# A nanobody against 6-carboxy-5,6,7,8-tetrahydropterin synthase

Our target is this enzyme from Planctomycetota: MFTISVETHFQASHQLTLPDGSKEPVHNHDWVVTASLSSEKLNNMGVVMDFHTLKAMVDKTVAGFDNTALDNISYFQQNNPSAENVAKYIYDKLRNELHEGVKLRSIRVVEEPGCSAKFRE

We start from this 118-residue nanobody: EVQLVESGGGLVQPGGSLTLSCAASGFTFSNIYMAWYRQAPGKKRELVAGVFSDGSTWYMDSVKGRFTISRDNAKNSVYLQMNSLRAEDTAVYYCAAQDYSKSYTMYWGQGTLVTVSS

Predicted complex (target, then binder):
Amino acid sequence: MFTISVETHFQASHQLTLPDGSKEPVHNHDWVVTASLSSEKLNNMGVVMDFHTLKAMVDKTVAGFDNTALDNISYFQQNNPSAENVAKYIYDKLRNELHEGVKLRSIRVVEEPGCSAKFRE
Amino acid sequence: EVQLVESGGGLVQPGGSLTLSCAASGFTFSNIYMAWYRQAPGKKRELVAGVFSDGSTWYMDSVKGRFTISRDNAKNSVYLQMNSLRAEDTAVYYCAAQDYSKSYTMYWGQGTLVTVSS
């Protein structure tokens, strides 16, 4: 089993809603996203997938987040824009772009240094 | 057998334009990610632009706003419109296809030379 990873980043703000309906302060972060793919086989270039292709797919998935408030995105109006839900959103979107022969292993999202969430399988 | 054949390279002055073409055969065109790479002398090959099967695109930062990638599935072709060319765009440009129905198998054309100079 081979695993490859790519990393990208975006800047965005988020504001969480508490159980009582009140809102925490708006926080702005430089978010770091790591996507990890696995495969049992390598392609004719001896890789799982070209790193540039994978990075382009991740960049496409997060393009709408950069320089925005995540709360304004429809998904995050129904799902608190926590690091966990951001990771799940990216996972679900990227999984739909991938085809047989590779498995999306995980999406890791770093909200700030030392603070991360990971979604997988 | 899969074949990718590039054309449209040549000599052009700074600020000029070229259109690169890549004719593809030997696979189901809708099952592939198409891209243009370039390689300048003494440098590693780098991804310039890509177009996914759904028509969405990606560009490296230095070519955004100047280059446009497109695909024509009816003609099994992909194009790179290059405008506002600069000396640093001088390279051999390669058409590439990644067939995601065959474990992301990578196919390359032979390349077409673009020279940007006065």

The site combines a helical face of the target, including H52, T53, A56, D59 and K60, with loops around N43 to D50 and H99 to V102. The binder's CDR1 and CDR2 meet the helix, while CDR3 reaches mainly for the loops. Numbering is sequential along each chain.

Every structure and outcome here is computed, and none has been tested at the bench. Each mutant is made from the running best and compared with it.

## The target's loops and K60

We begin with Y to K at position 100 and M to F at position 106, which together likely disfavor complex formation, and strongly. Binder Y100 originally rests against target H99, while M106 lies on target M45 and hydrogen-bonds through its backbone to N44. The mutant cannot be placed reliably, and either substitution could be responsible.

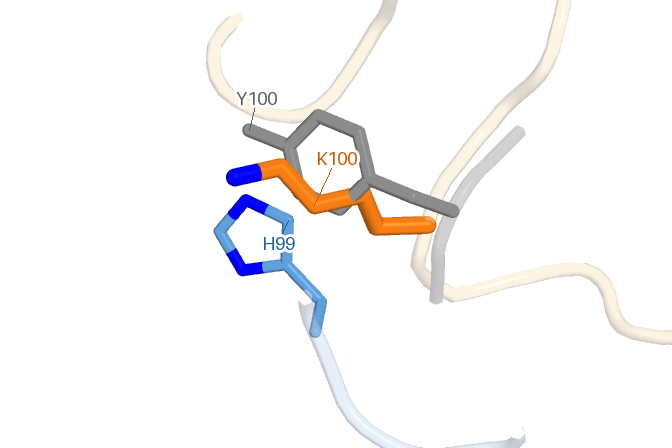
Y to K at position 100, overlaid on the earlier pose near target H99, with the old side chain gray, the new orange and the target blue. Here and below, any dashes link polar atoms that lie close in one sampled model; a bond that most other predictions lack is treated as absent in the text.

Next come D to L at position 54 and S to T at position 101. Per the model, binding moves sharply downward. Binder D54 forms a salt bridge with target K60, which leucine cannot do, whereas S101 has no steady partner. No dependable pose emerges, so position 54 is only a suspect.

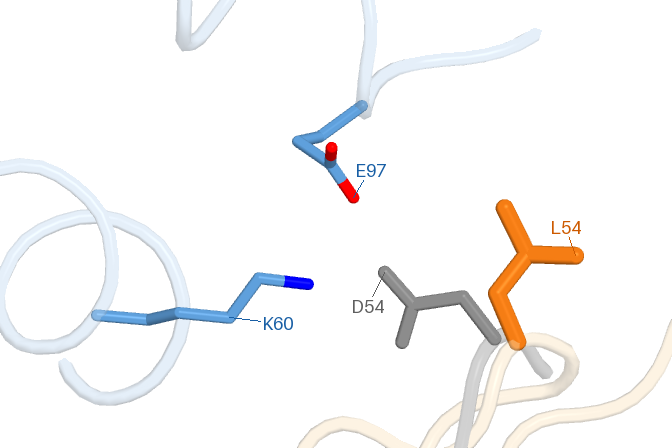
D to L at position 54, overlaid on the earlier pose near target K60 and E97.

The mutant with D to I at position 54 alone is predicted to be strongly affinity-lowering. Isoleucine removes a possible repulsion from target E97, but also the bridge to K60, and the pose becomes uncertain. The aspartate seems to give more than it costs.

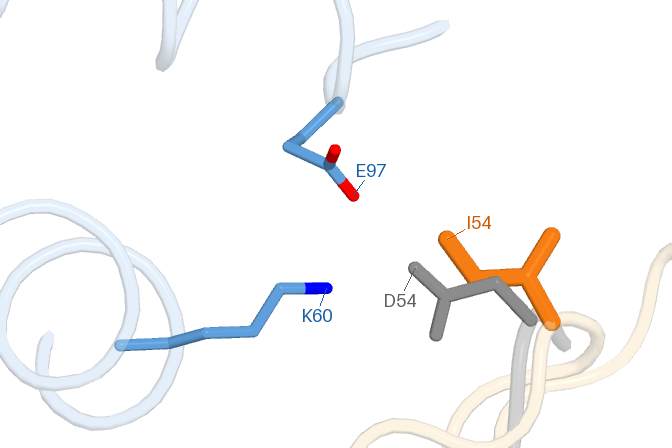
D to I at position 54, overlaid on the earlier pose near target K60 and E97.

With S to D at position 103 and T to Y at position 105, the computed affinity falls steeply. Binder S103 only grazes target N43, V48 and G101, and T105 leans on target N44. Added charge or bulk may fit these loops poorly, but without a trustworthy pose we cannot tell.

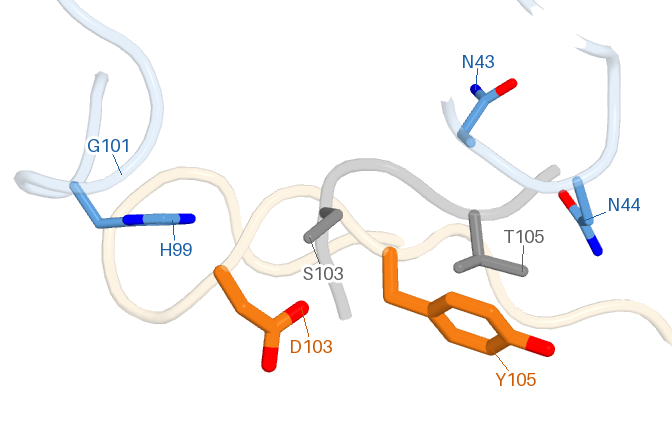
S to D at position 103 and T to Y at position 105, with target N43, N44, H99 and G101.

## The helical face and the H99 loop

Introducing Y to G at position 33 and W to Q at position 58 greatly lowers the predicted affinity. Binder Y33 covers target T53, while W58 covers target A56 and hydrogen-bonds to D59. Removing both rings plausibly strips away much of the packing on the helix, and the mutant finds no clear placement.

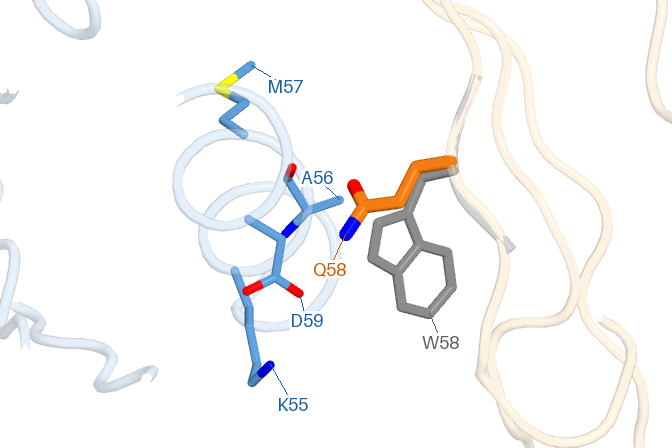
W to Q at position 58, overlaid on the earlier pose near target A56 and D59.

S to A at position 56 with Y to K at position 100 likely leaves complex formation about where it was. Binder position 56 trades its hydrogen bond to target K60 for packing, and the new lysine still lies against target H99. Elsewhere, binder D54 is no longer close to target E97, and T105 loses target N44. Since lysine is tolerated here, we can tentatively blame the earlier drop on phenylalanine at 106. We keep the starting design.

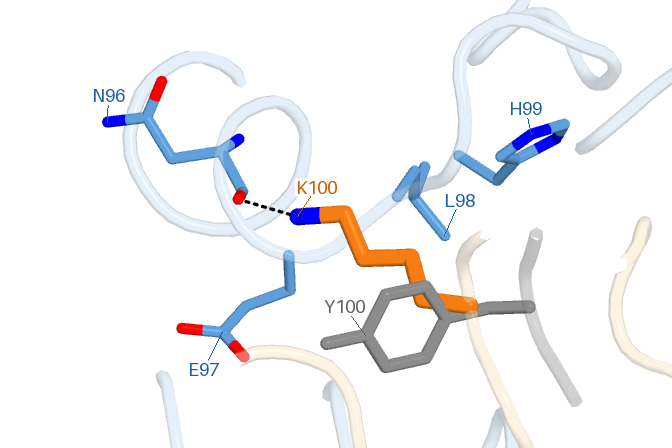
Y to K at position 100, beside target N96 to H99.

After Y to E at position 33 and Y to K at position 104, modelled binding moves far downward. Binder Y104 sits against target M49 and V102, with hydrogen bonds to N43 and the H99 backbone, and Y33 covers target T53. Charged replacements probably suit this packing badly, though no reliable pose separates their effects.

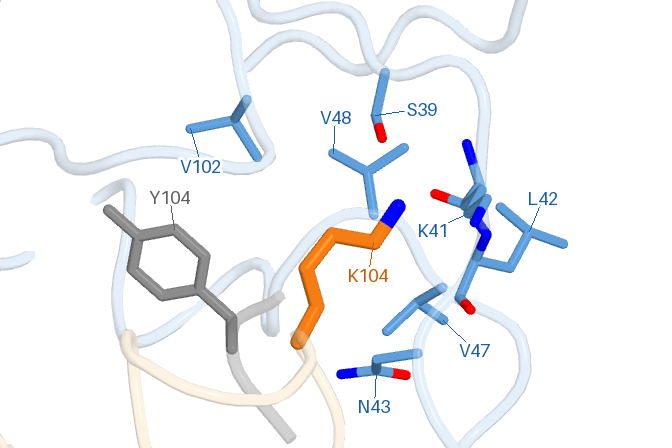
Y to K at position 104, overlaid on the earlier pose near target N43, V48 and V102.

The mutant with S to F at position 56 and T to R at position 105 is predicted to be affinity-enhancing. The new ring lies along target D59 and K60, replacing serine's hydrogen bond, while the arginine only brushes target N44. The pose shifts: binder W58 gains target H52, and Y100 gains target M49 and T53. Binder W58 and Q98 lose hydrogen bonds, and D54 leaves target E97. Broader packing may outweigh the lost bonds, but neither substitution is isolated. Both enter the running best.

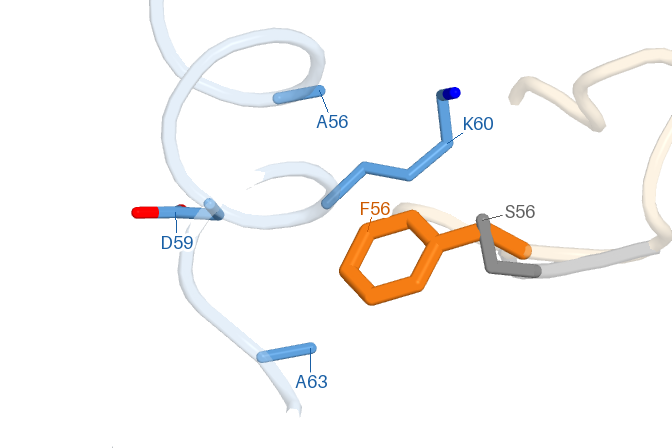
S to F at position 56 near target D59, K60 and A63, with the old binder overlaid on the new pose.

With K to Y at position 102, the predicted affinity rises. Lysine hardly reaches target H99, whereas tyrosine settles against it, plausibly because a flat ring suits histidine. Binder W58 regains its hydrogen bond to target D59, and Q98 gains one to the target's D50 backbone, while packing along the helix rearranges. We carry Y102 forward.

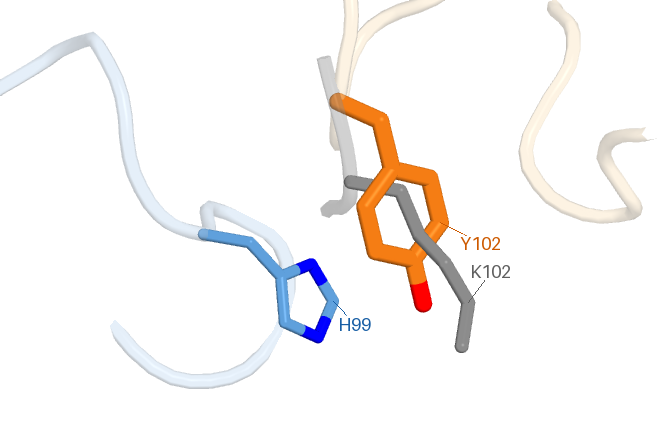
K to Y at position 102, beside target H99.

Introducing Y to S at position 33 and Q to T at position 98 sharply lowers the expected affinity. Binder Y33 now covers target T53 and A56, and Q98 spans target T53 and the D50 backbone. Both replacements are shorter and may not reach, although the mutant's placement is too uncertain to confirm it.

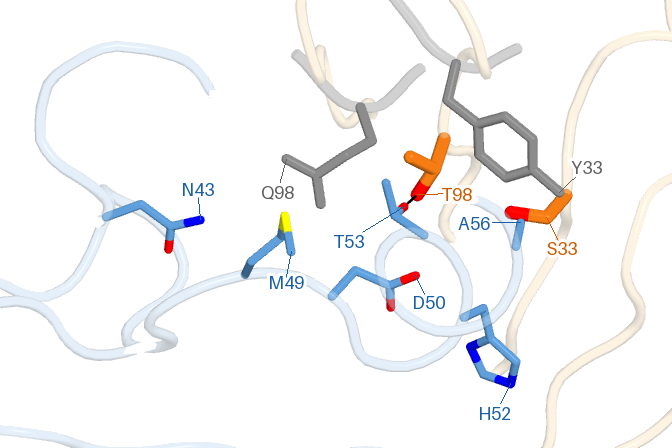
Y to S at position 33 and Q to T at position 98, near target D50, T53 and A56.

Y to W at position 100 with Y to F at position 104 likely disfavors complex formation by a wide margin. Tryptophan touches more of the target, adding T53 and H99. Phenylalanine, lacking a hydroxyl, loses the hydrogen bond to the target's H99 backbone and the packing against M49 and G101. Binder Q98 also lets go of target D50 and T53. The lost polar contacts may matter more than the added surface.

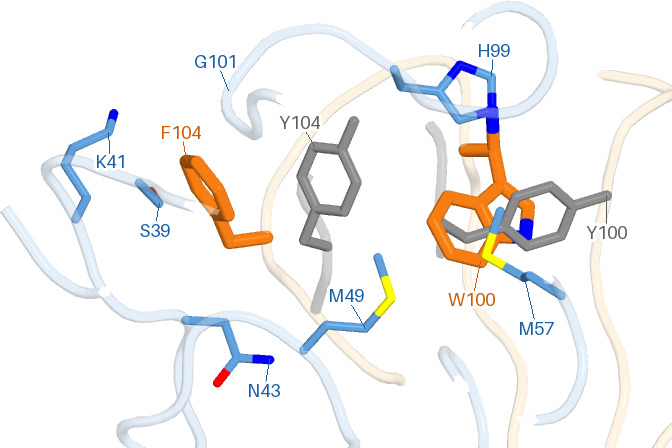
Y to W at position 100 and Y to F at position 104, near target N43, M49, M57 and H99.

Now take F to V at position 56 and W to F at position 58. Per the model, binding moves downward. Valine keeps target K60 but loses A63, and phenylalanine meets target T53 and A56 but cannot donate tryptophan's hydrogen bond to D59. Binder Q98 again loses its partners, and new contacts elsewhere apparently do not compensate.

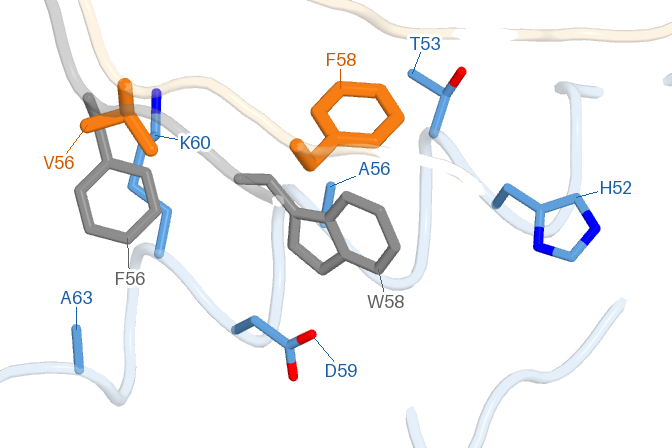
F to V at position 56 and W to F at position 58, along the target helix from H52 to A63.

## Around target E97 and K60

The mutant with S to H at position 101 is predicted to be strongly affinity-lowering. In the running best, this serine hydrogen-bonds to target H99 and the E97 backbone. Histidine yields no convincing pose, perhaps because its ring is too large for the space.

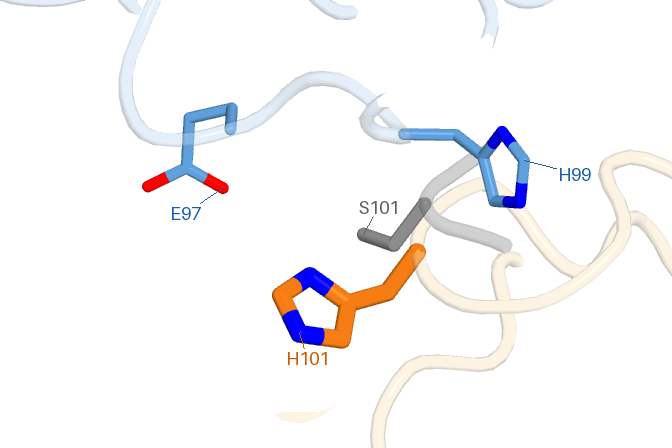
S to H at position 101, with target E97 and H99.

With D to E at position 54, the computed affinity falls a long way. Glutamate keeps the salt bridge to target K60 and even adds packing there, while binder Y100 loses target M49. These contacts do not explain so large a drop.

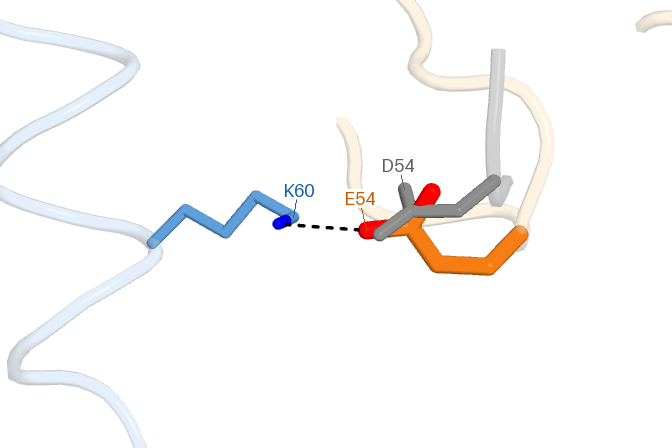
D to E at position 54, facing target K60.

Introducing Y to F at position 33 and S to G at position 101 raises the predicted affinity. Phenylalanine keeps target T53 and A56, so the hydroxyl looks dispensable. Glycine gives up serine's hydrogen bonds and only skims target H99 and E100. Binder Q98 takes over target M49 from Y100, and D54 is again near target E97. Glycine may let CDR3 settle differently, but we cannot divide the credit. Both substitutions are kept.

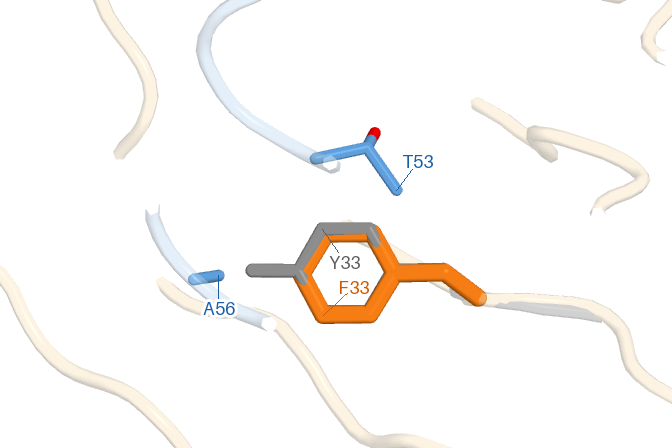
Y to F at position 33, against target T53 and A56.

## CDR3 against target M57, M45 and N44

Y to E at position 100 likely disfavors complex formation severely. The tyrosine now rests on target M57, and a carboxylate is presumably a poor partner for that nonpolar side chain, whereas the lysine tolerated earlier has a longer hydrocarbon stem. The mutant has no well-defined pose.

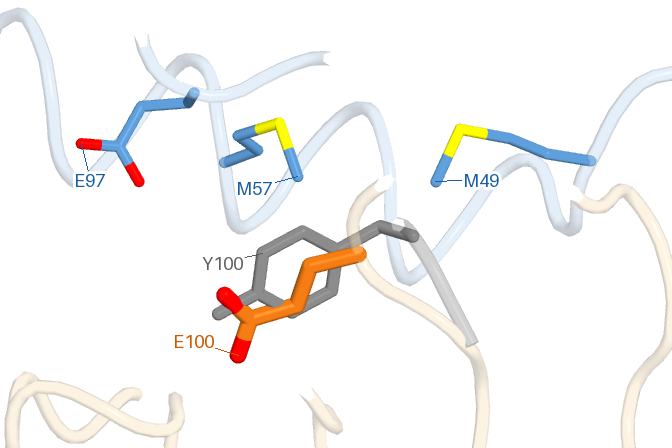
Y to E at position 100, overlaid on the earlier pose near target M49, M57 and E97.

After M to A at position 106, modelled binding moves steeply downward. Methionine lies against target M45 and D50, with a backbone hydrogen bond to N44. Alanine keeps only faint contact, and binder Q98 loses target M49 and D50. The long side chain may hold this stretch of backbone in place.

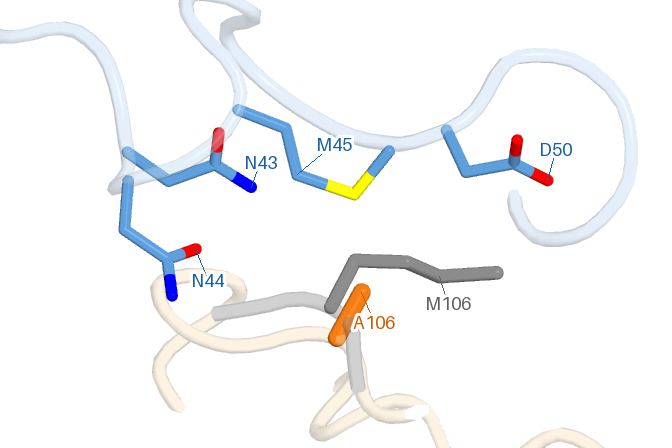
M to A at position 106, with target N43, N44, M45 and D50.

The mutant with R to H at position 105 is predicted to be affinity-preserving. Arginine rests on target N44, and histidine adds contact with target N43 and a hydrogen bond to the N44 backbone. These additions bring no clear gain, so R105 stays.

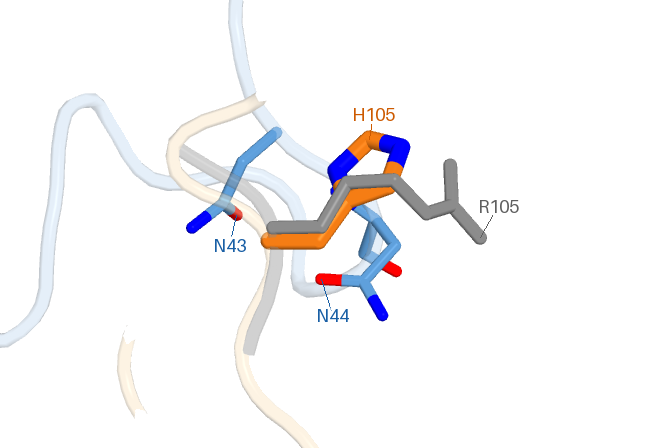
R to H at position 105, beside target N43 and N44.

## The interface as a whole

The best design overall is: EVQLVESGGGLVQPGGSLTLSCAASGFTFSNIFMAWYRQAPGKKRELVAGVFSDGFTWYMDSVKGRFTISRDNAKNSVYLQMNSLRAEDTAVYYCAAQDYGYSYRMYWGQGTLVTVSS

It carries F33, F56, G101, Y102 and R105, and is predicted to bind far better than the start, with a confidently modelled interface.

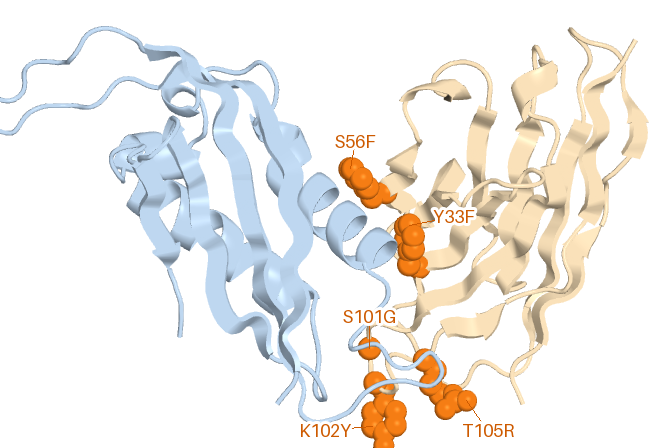
The final complex, with the target pale blue, the binder pale orange and side chains that differ from the start as orange spheres.

So what does this target want? Along its helix, the predictions favor aromatic binder residues: F33 over target T53 and A56, F52 and F56 around target K60, and W58 hydrogen-bonded to target D59. At binder position 54 they favor aspartate specifically, since even glutamate fares badly.

In CDR3, they favor keeping Q98 for the target's D50 backbone, Y104 to link the target's loops, and M106 against target M45. Position 100 seems to need some nonpolar surface, and 101 a small residue. Tyrosine is favored over lysine at 102, although its contact with target H99 does not persist in the final model, and 105 accepts arginine or histidine.

The predictions argue against stripping rings from the helix contacts, putting an acid at 100, crowding 101 or trimming 106.